# Shaping a nanobody for a MerR-type helix-turn-helix domain

How can a binder grip a surface where oily side chains lie among both positive and negative charges? Covering nonpolar atoms is favorable, but stripping water from a charge is costly unless a partner replaces it. This largely helical site poses that problem on an HTH merR-type domain-containing protein from unclassified Candidatus Omnitrophota.

Target sequence: MSVLQLFMIKDVARLSGHSIYTLKFYLNLGLIKEVGRSPETRFRYFDDSTLERLSRIRAFRKQGKSLAEIQSLVADC

Starting nanobody (VHH): QVQLVESGGGLVQAGGSLRLSCAASGFTFDPIKMAWYRQAPGKEREWVAAIYVRVGLTKYADSVKGRFTISRDNAKNTVYLQMNSLKPEDTAVYYCYVLIDGSYWGQGTQVTVSA

Modelled complex:
Amino acid sequence: MSVLQLFMIKDVARLSGHSIYTLKFYLNLGLIKEVGRSPETRFRYFDDSTLERLSRIRAFRKQGKSLAEIQSLVADC
Amino acid sequence: QVQLVESGGGLVQAGGSLRLSCAASGFTFDPIKMAWYRQAPGKEREWVAAIYVRVGLTKYADSVKGRFTISRDNAKNTVYLQMNSLKPEDTAVYYCYVLIDGSYWGQGTQVTVSA
Repeated sequence: MSVLQLFMIKDVARLSGHSIYTLKFYLNLGLIKEVGRSPETRFRYFDDSTLERLSRIRAFRKQGKSLAEIQSLVADC
Repeated sequence: QVQLVESGGGLVQAGGSLRLSCAASGFTFDPIKMAWYRQAPGKEREWVAAIYVRVGLTKYADSVKGRFTISRDNAKNTVYLQMNSLKPEDTAVYYCYVLIDGSYWGQGTQVTVSA
């Protein structure tokens, strides 16, 4: 029962401590996904699920897993 | 290892106040989010309040908005929940939650609000 908070990619960077470059790289690999886009501005939206996904990616990276392994561990849809 | 130590729970009359504390330790980089959840008997655990620690953004469940305040001591890795105007329906075990390189939960502290 979480209250939905929408974030822009700059907010995700500030909240998570990742660079925008890393976030865009993860988007391109499908490791994270936007939850929507503004129809007029095309800006990507994110939410807390993105932050939770990033924390899982960090945990797997600390375990020594490759990005390909992480992609299969967090992949859906 | 990440450790979460909660304190400040207890018995209080309706209309009263309590302040919960959660001291977090054992991590090598800053948390993304610290939060409080609660679970009443026979109910699912529900979110109460969160603070996004890097920027200080706070968010609250509608049921506690205006009555509860989440805060953090920047010099310590301690998060607080100031609970004012307590109601019997606030009775629950309150859990500290931290998002870092995974999710971590405290053992919980009981809050009981008598009519």

All structures and binding changes here are a model's predictions, not laboratory observations. Residues are numbered sequentially along each chain, not by an antibody scheme. Substitutions are always in the binder, and each candidate is compared with the parent sequence, the best design up to that point.

## 1. What does Y52→R/D101→N do?

Prediction: The candidate is expected to be a weaker binder. In CDR2, Y52 lies against target F7, L15, D48 and L51 and hydrogen-bonds to D48, while D101 in CDR3 meets target A59. Arginine could pair with D48 but may suit the nonpolar neighbors poorly. The model cannot place the candidate reliably.

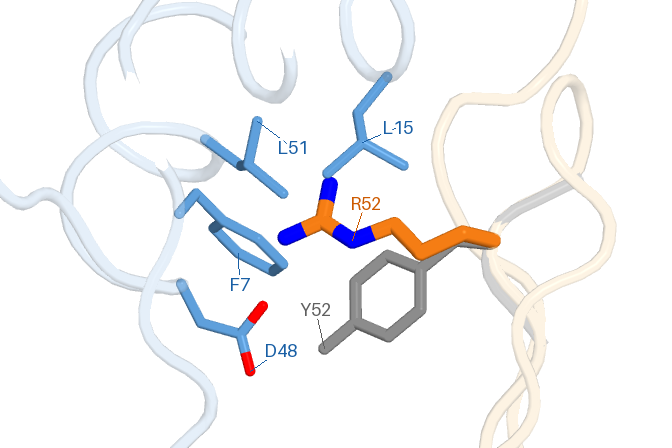
Y52→R overlaid on the parent's pose near target F7, L15, D48 and L51, with the old side chain gray, the new one orange and target residues blue. Only one of the repeated predictions is pictured each time, with dashes for its possible hydrogen bonds; only those that persist from model to model count as bonds in the text.

## 2. How does T28→W/K33→R fare?

Prediction: It is less likely to bind, by the model. These CDR1 residues only graze the target, T28 at K62 and K33 at D48. Both replacements add bulk, but with the resulting pose uncertain, the contacts offer no explanation.

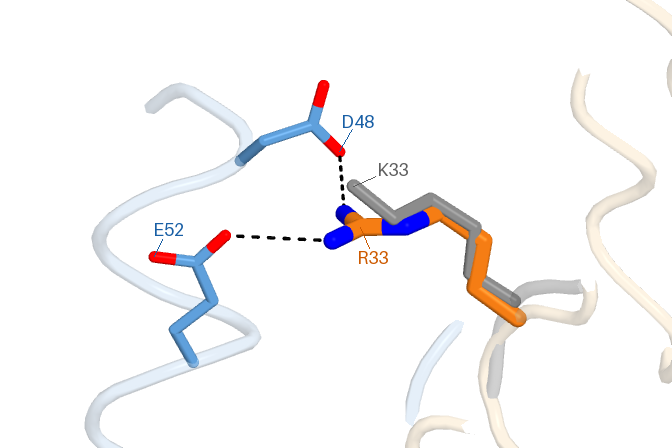
K33→R beside target D48 and E52.

## 3. What follows from I32→L/Y52→N?

Prediction: The pair is predicted to be damaging. I32 in CDR1 rests on target L51, and leucine keeps its nonpolar character. Asparagine can hydrogen-bond but covers far less surface than the Y52 ring. That may be the greater loss, though neither change is isolated and no dependable pose emerges.

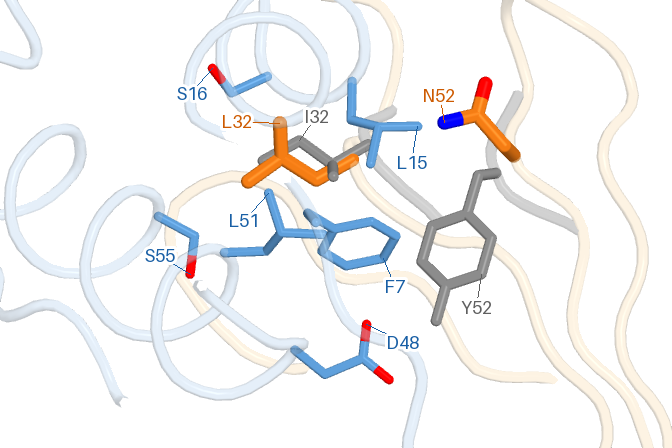
Y52→N and I32→L overlaid on the parent's pose near target F7, L15, D48 and L51.

## 4. What about F29→M/D101→S?

Prediction: This is a better predicted binder, and it becomes the parent sequence. In CDR1, F29 lies along target R58 and K62, whereas flexible M29 meets R58 and A59. S101 exchanges aspartate's contact with A59 for light brushes with target E52, S55, R56 and A59. Removing a charge beside nonpolar alanine may help, but either substitution could be responsible.

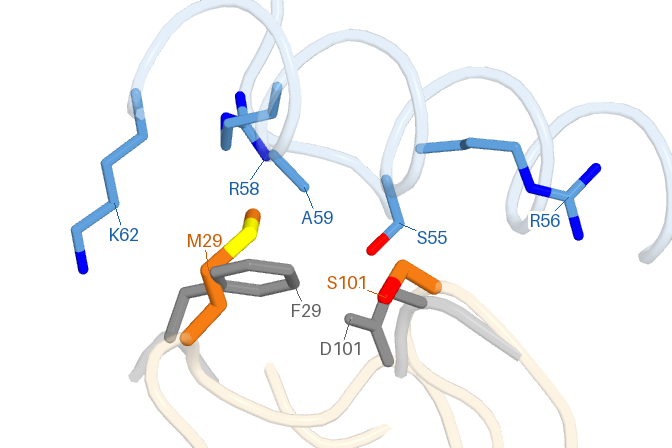
D101→S and F29→M near target S55, R58, A59 and K62, with the old binder overlaid on the new pose.

## 5. How does L99→F affect binding?

Prediction: The candidate is expected to be a much weaker binder. L99 in CDR3 sits against target E52, and phenylalanine leaves the complex without a reliable arrangement. A rigid ring plausibly fits this helix face less well than a branched aliphatic chain.

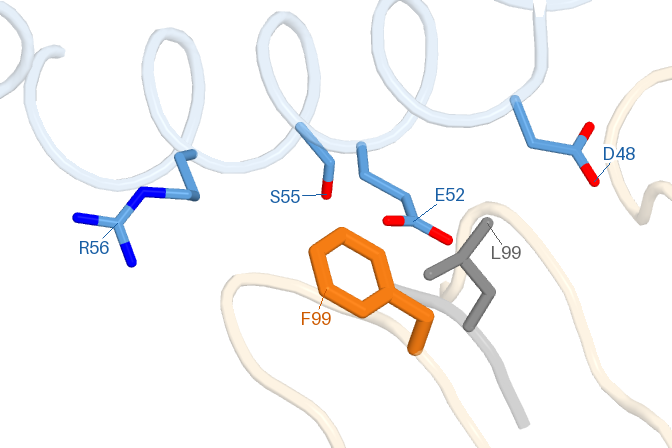
L99→F near target D48, E52, S55 and R56.

## 6. What comes of R54→Y/G102→T?

Prediction: By the model, binding is far less likely. R54 in CDR2 runs along target L15, S16 and G17, despite the nearby positive charge of R58. G102 in CDR3 skims target E52 and R56. Tyrosine removes the repulsion but alters the shape, and threonine restricts the backbone. Either could explain why the pose becomes uncertain.

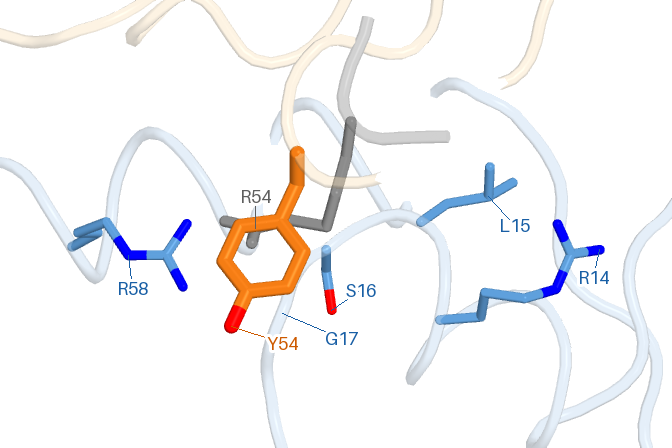
R54→Y near target L15, S16, G17 and R58.

## 7. Where does I32→H/K33→N lead?

Prediction: It gives a much poorer predicted binder. In this parent, I32 contacts target L51 and S55, and K33 forms a salt bridge with target D48. The substitutions make the first position more polar and the second neutral, probably sacrificing both interactions. No trustworthy pose is available to check.

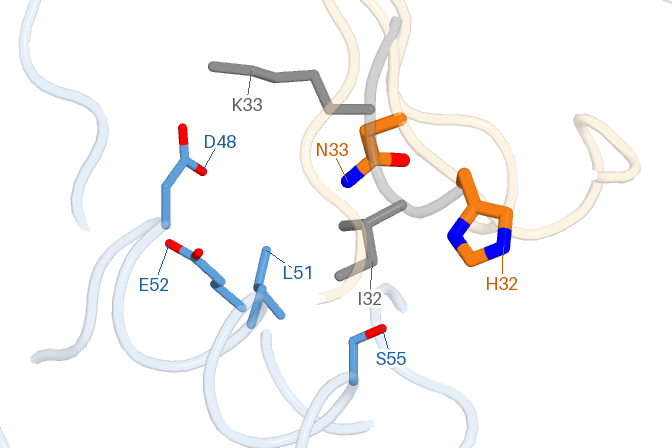
K33→N and I32→H overlaid on the parent's pose near target D48, L51 and S55.

## 8. What is the effect of I32→T/I100→Y?

Prediction: A weaker binder is expected. Threonine offers target L51 and S55 less nonpolar surface than I32 does. I100 in CDR3 hydrogen-bonds to target S55 through its backbone, which tyrosine could also do in principle. The candidate's placement is unresolved, as is each substitution's share of the loss.

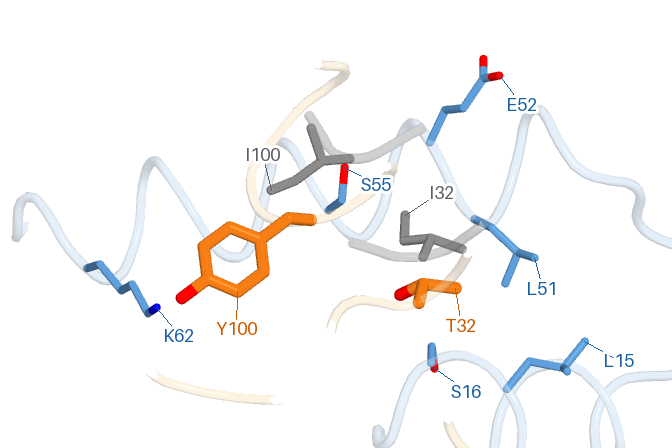
I32→T and I100→Y near target L51, E52 and S55.

## 9. What happens with R54→K?

Prediction: The substitution is predicted to be severely damaging, and the model finds no convincing pose. Lysine keeps the charge but lacks arginine's flat guanidinium group. The fit along target L15, S16 and G17 therefore seems to depend on shape or hydrogen bonding as well.

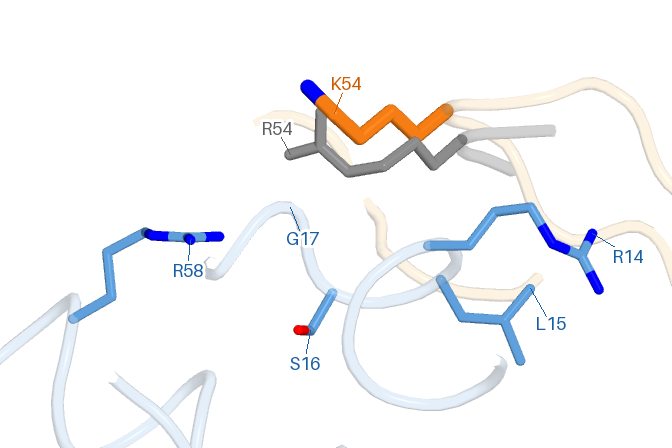
R54→K near target L15, S16, G17 and R58.

## 10. How does M29→D/D30→I compare?

Prediction: The candidate is expected to be a stronger binder, and both substitutions carry forward. D29 replaces methionine's contacts at target R58 and A59 with salt bridges to R58 and K62. Neither residue at position 30 holds a steady contact. Charge pairing is a plausible cause, though it is not isolated and the pose also shifts.

Binder R54 gains a hydrogen bond to the backbone of target S16, L99 reaches target S55, and S101 settles on target A59. Framework W47 loses touch with target V3.

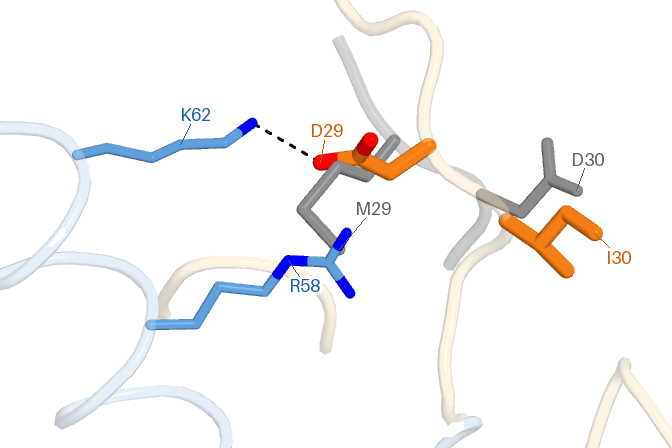
M29→D and D30→I near target R58 and K62, with the old binder overlaid on the new pose.

## 11. What does V55→A change?

Prediction: It makes a poorer predicted binder. V55 in CDR2 leans on target R14, whereas alanine only grazes R14 and L15. Removing two methyl groups probably leaves this spot underfilled.

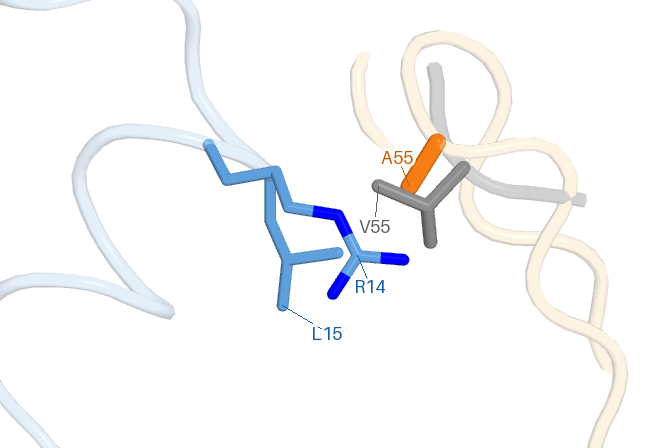
V55→A beside target R14 and L15.

## 12. How does I100→L turn out?

Prediction: The candidate is much less likely to bind, by the model. I100 now makes only faint contact with target S55, and L100 forms a backbone hydrogen bond to it. These contacts do not explain the loss, although the altered branching might affect the loop's conformation.

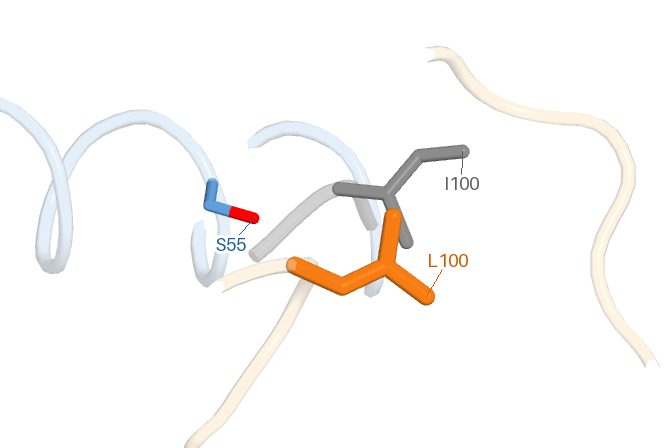
I100→L beside target S55.

## 13. What results from V55→L?

Prediction: The substitution is predicted to be advantageous and enters the parent sequence. Where valine contacts only target R14, leucine reaches F7, D11, R14 and L15. Together with the alanine result, this suggests that fuller nonpolar coverage helps here.

Binder I32 also gains contact with target L15. R54 leaves target S16, including its hydrogen bond, and G17, moving against R14 and forming a backbone hydrogen bond there.

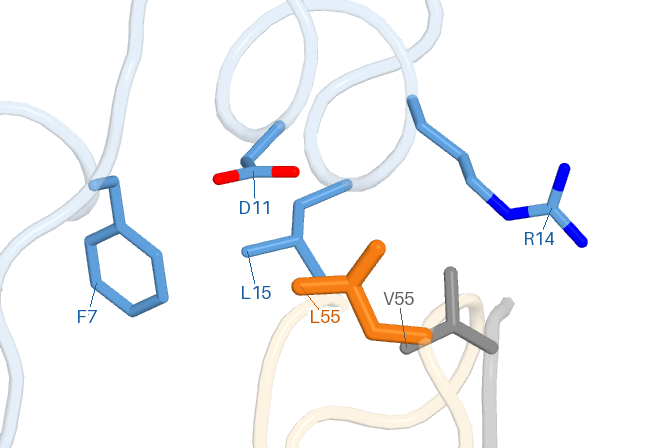
V55→L among target F7, D11, R14 and L15.

## 14. What does V53→Y/R54→G bring?

Prediction: A far weaker binder is expected. In CDR2, V53 brushes target L15, while Y53 finds no lasting contact. G54 loses arginine's close fit against target R14 and L15, along with the backbone hydrogen bond to R14. That loss may well dominate, and a new backbone hydrogen bond from I100 to target S55 does not compensate.

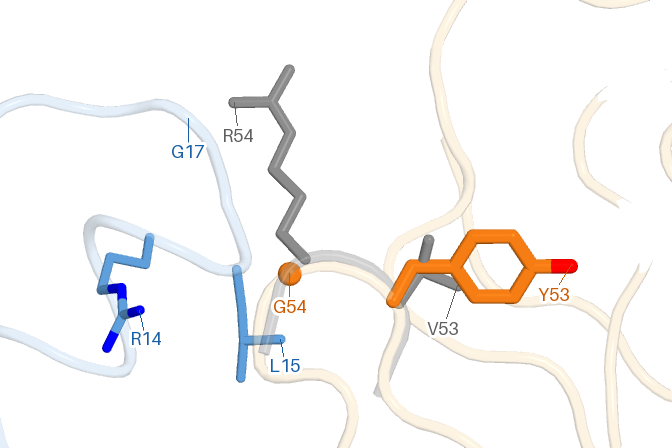
R54→G and V53→Y near target R14, L15 and G17.

## 15. How does the model treat Y52→V/S101→Y?

Prediction: The pair yields a much poorer predicted binder, with no settled pose. Valine cannot supply Y52's hydrogen bond to target D48 and is unlikely to span Q5, F7, L15 and L51 as the ring does. Tyrosine at 101 may also crowd target A59, where serine sits.

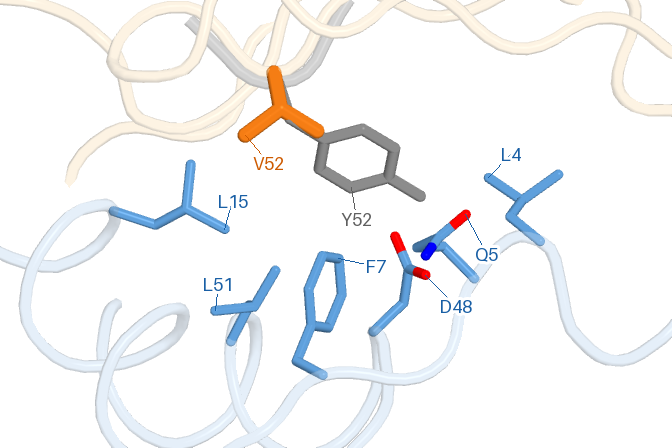
Y52→V overlaid on the parent's pose near target Q5, F7, L15, D48 and L51.

## 16. And S101→G/G102→R?

Prediction: These substitutions are predicted to be highly damaging. G101 exchanges serine's contact with target A59 for a backbone hydrogen bond to target S55. G102 skims S55 and A59, but R102 skims only S55. The loop thus loses A59, and relocating its flexible glycine may add to the cost.

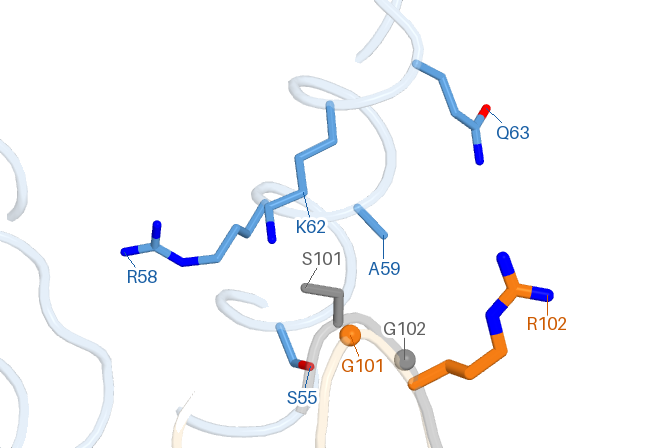
S101→G and G102→R near target S55, R58, A59 and K62.

## 17. What is the outcome of Y97→F/S101→R?

Prediction: The model rates the candidate less likely to bind. F97 in CDR3 loses tyrosine's faint contact with target E52. R101 keeps target A59 and adds R58, but brings positive charge close to K62, and binder D29 loses its salt bridge to that lysine. This disruption may outweigh a new backbone hydrogen bond from G102 to target S55.

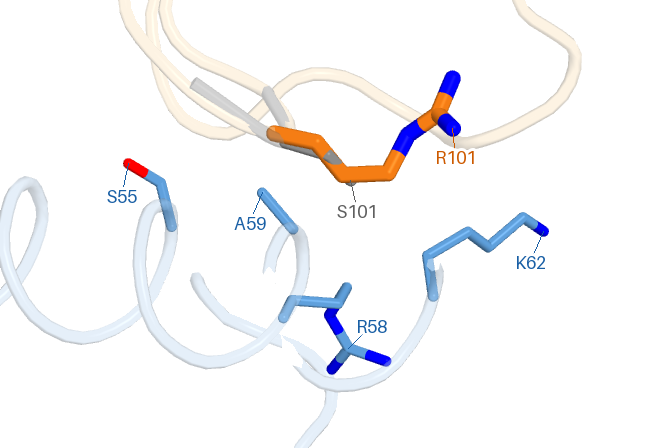
S101→R near target R58, A59 and K62.

## 18. What does L99→Y mean for binding?

Prediction: This candidate is expected to be a far weaker binder. L99 nestles against target L51, E52 and S55, while the tyrosine variant cannot be positioned with confidence. Adding a hydroxyl does not rescue the ring, which suggests that aromatic bulk is the difficulty, as with phenylalanine.

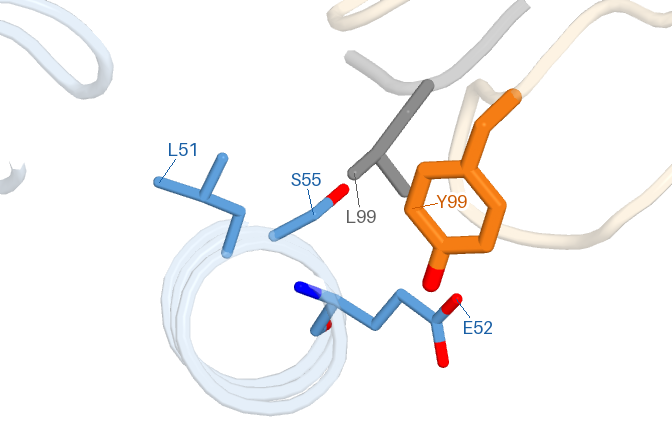
L99→Y near target L51, E52 and S55.

## What does this target want from a binder?

Candidate 13 is the best overall, carrying F29→D/D30→I/V55→L/D101→S relative to the start. It is a far better predicted binder than the starting nanobody, and its interface is modelled with confidence.

Final sequence: QVQLVESGGGLVQAGGSLRLSCAASGFTDIPIKMAWYRQAPGKEREWVAAIYVRLGLTKYADSVKGRFTISRDNAKNTVYLQMNSLKPEDTAVYYCYVLISGSYWGQGTQVTVSA

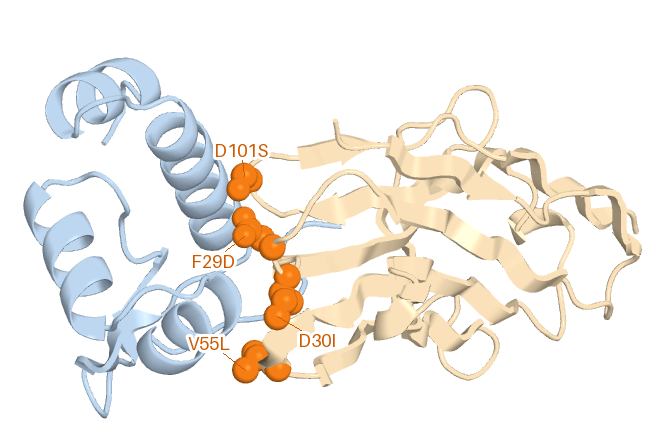
The final complex, with the target pale blue, the binder pale orange and side chains that differ from the start as orange spheres.

The predictions favor nonpolar coverage of target F7, L15 and L51, shared among binder I32, Y52, L55 and L99. Around it, binder K33 pairs with target D48, Y52 hydrogen-bonds to the same aspartate, and D29 pairs with target K62. Small, neutral S101 sits against target A59, while W47 and L57 touch target L4 and Q5.

Single substitutions give the clearest evidence, favoring arginine at 54, leucine at 55 and 99, and isoleucine at 100. Support for the choices at 29, 32, 33, 52 and 101 is less direct because it comes from paired changes.

The predictions argue against aromatic rings at 99, a smaller side chain at 55 and, more tentatively, positive charge near target K62. They also discourage assuming that similar residues are interchangeable, since R54→K and I100→L each bring a large predicted loss.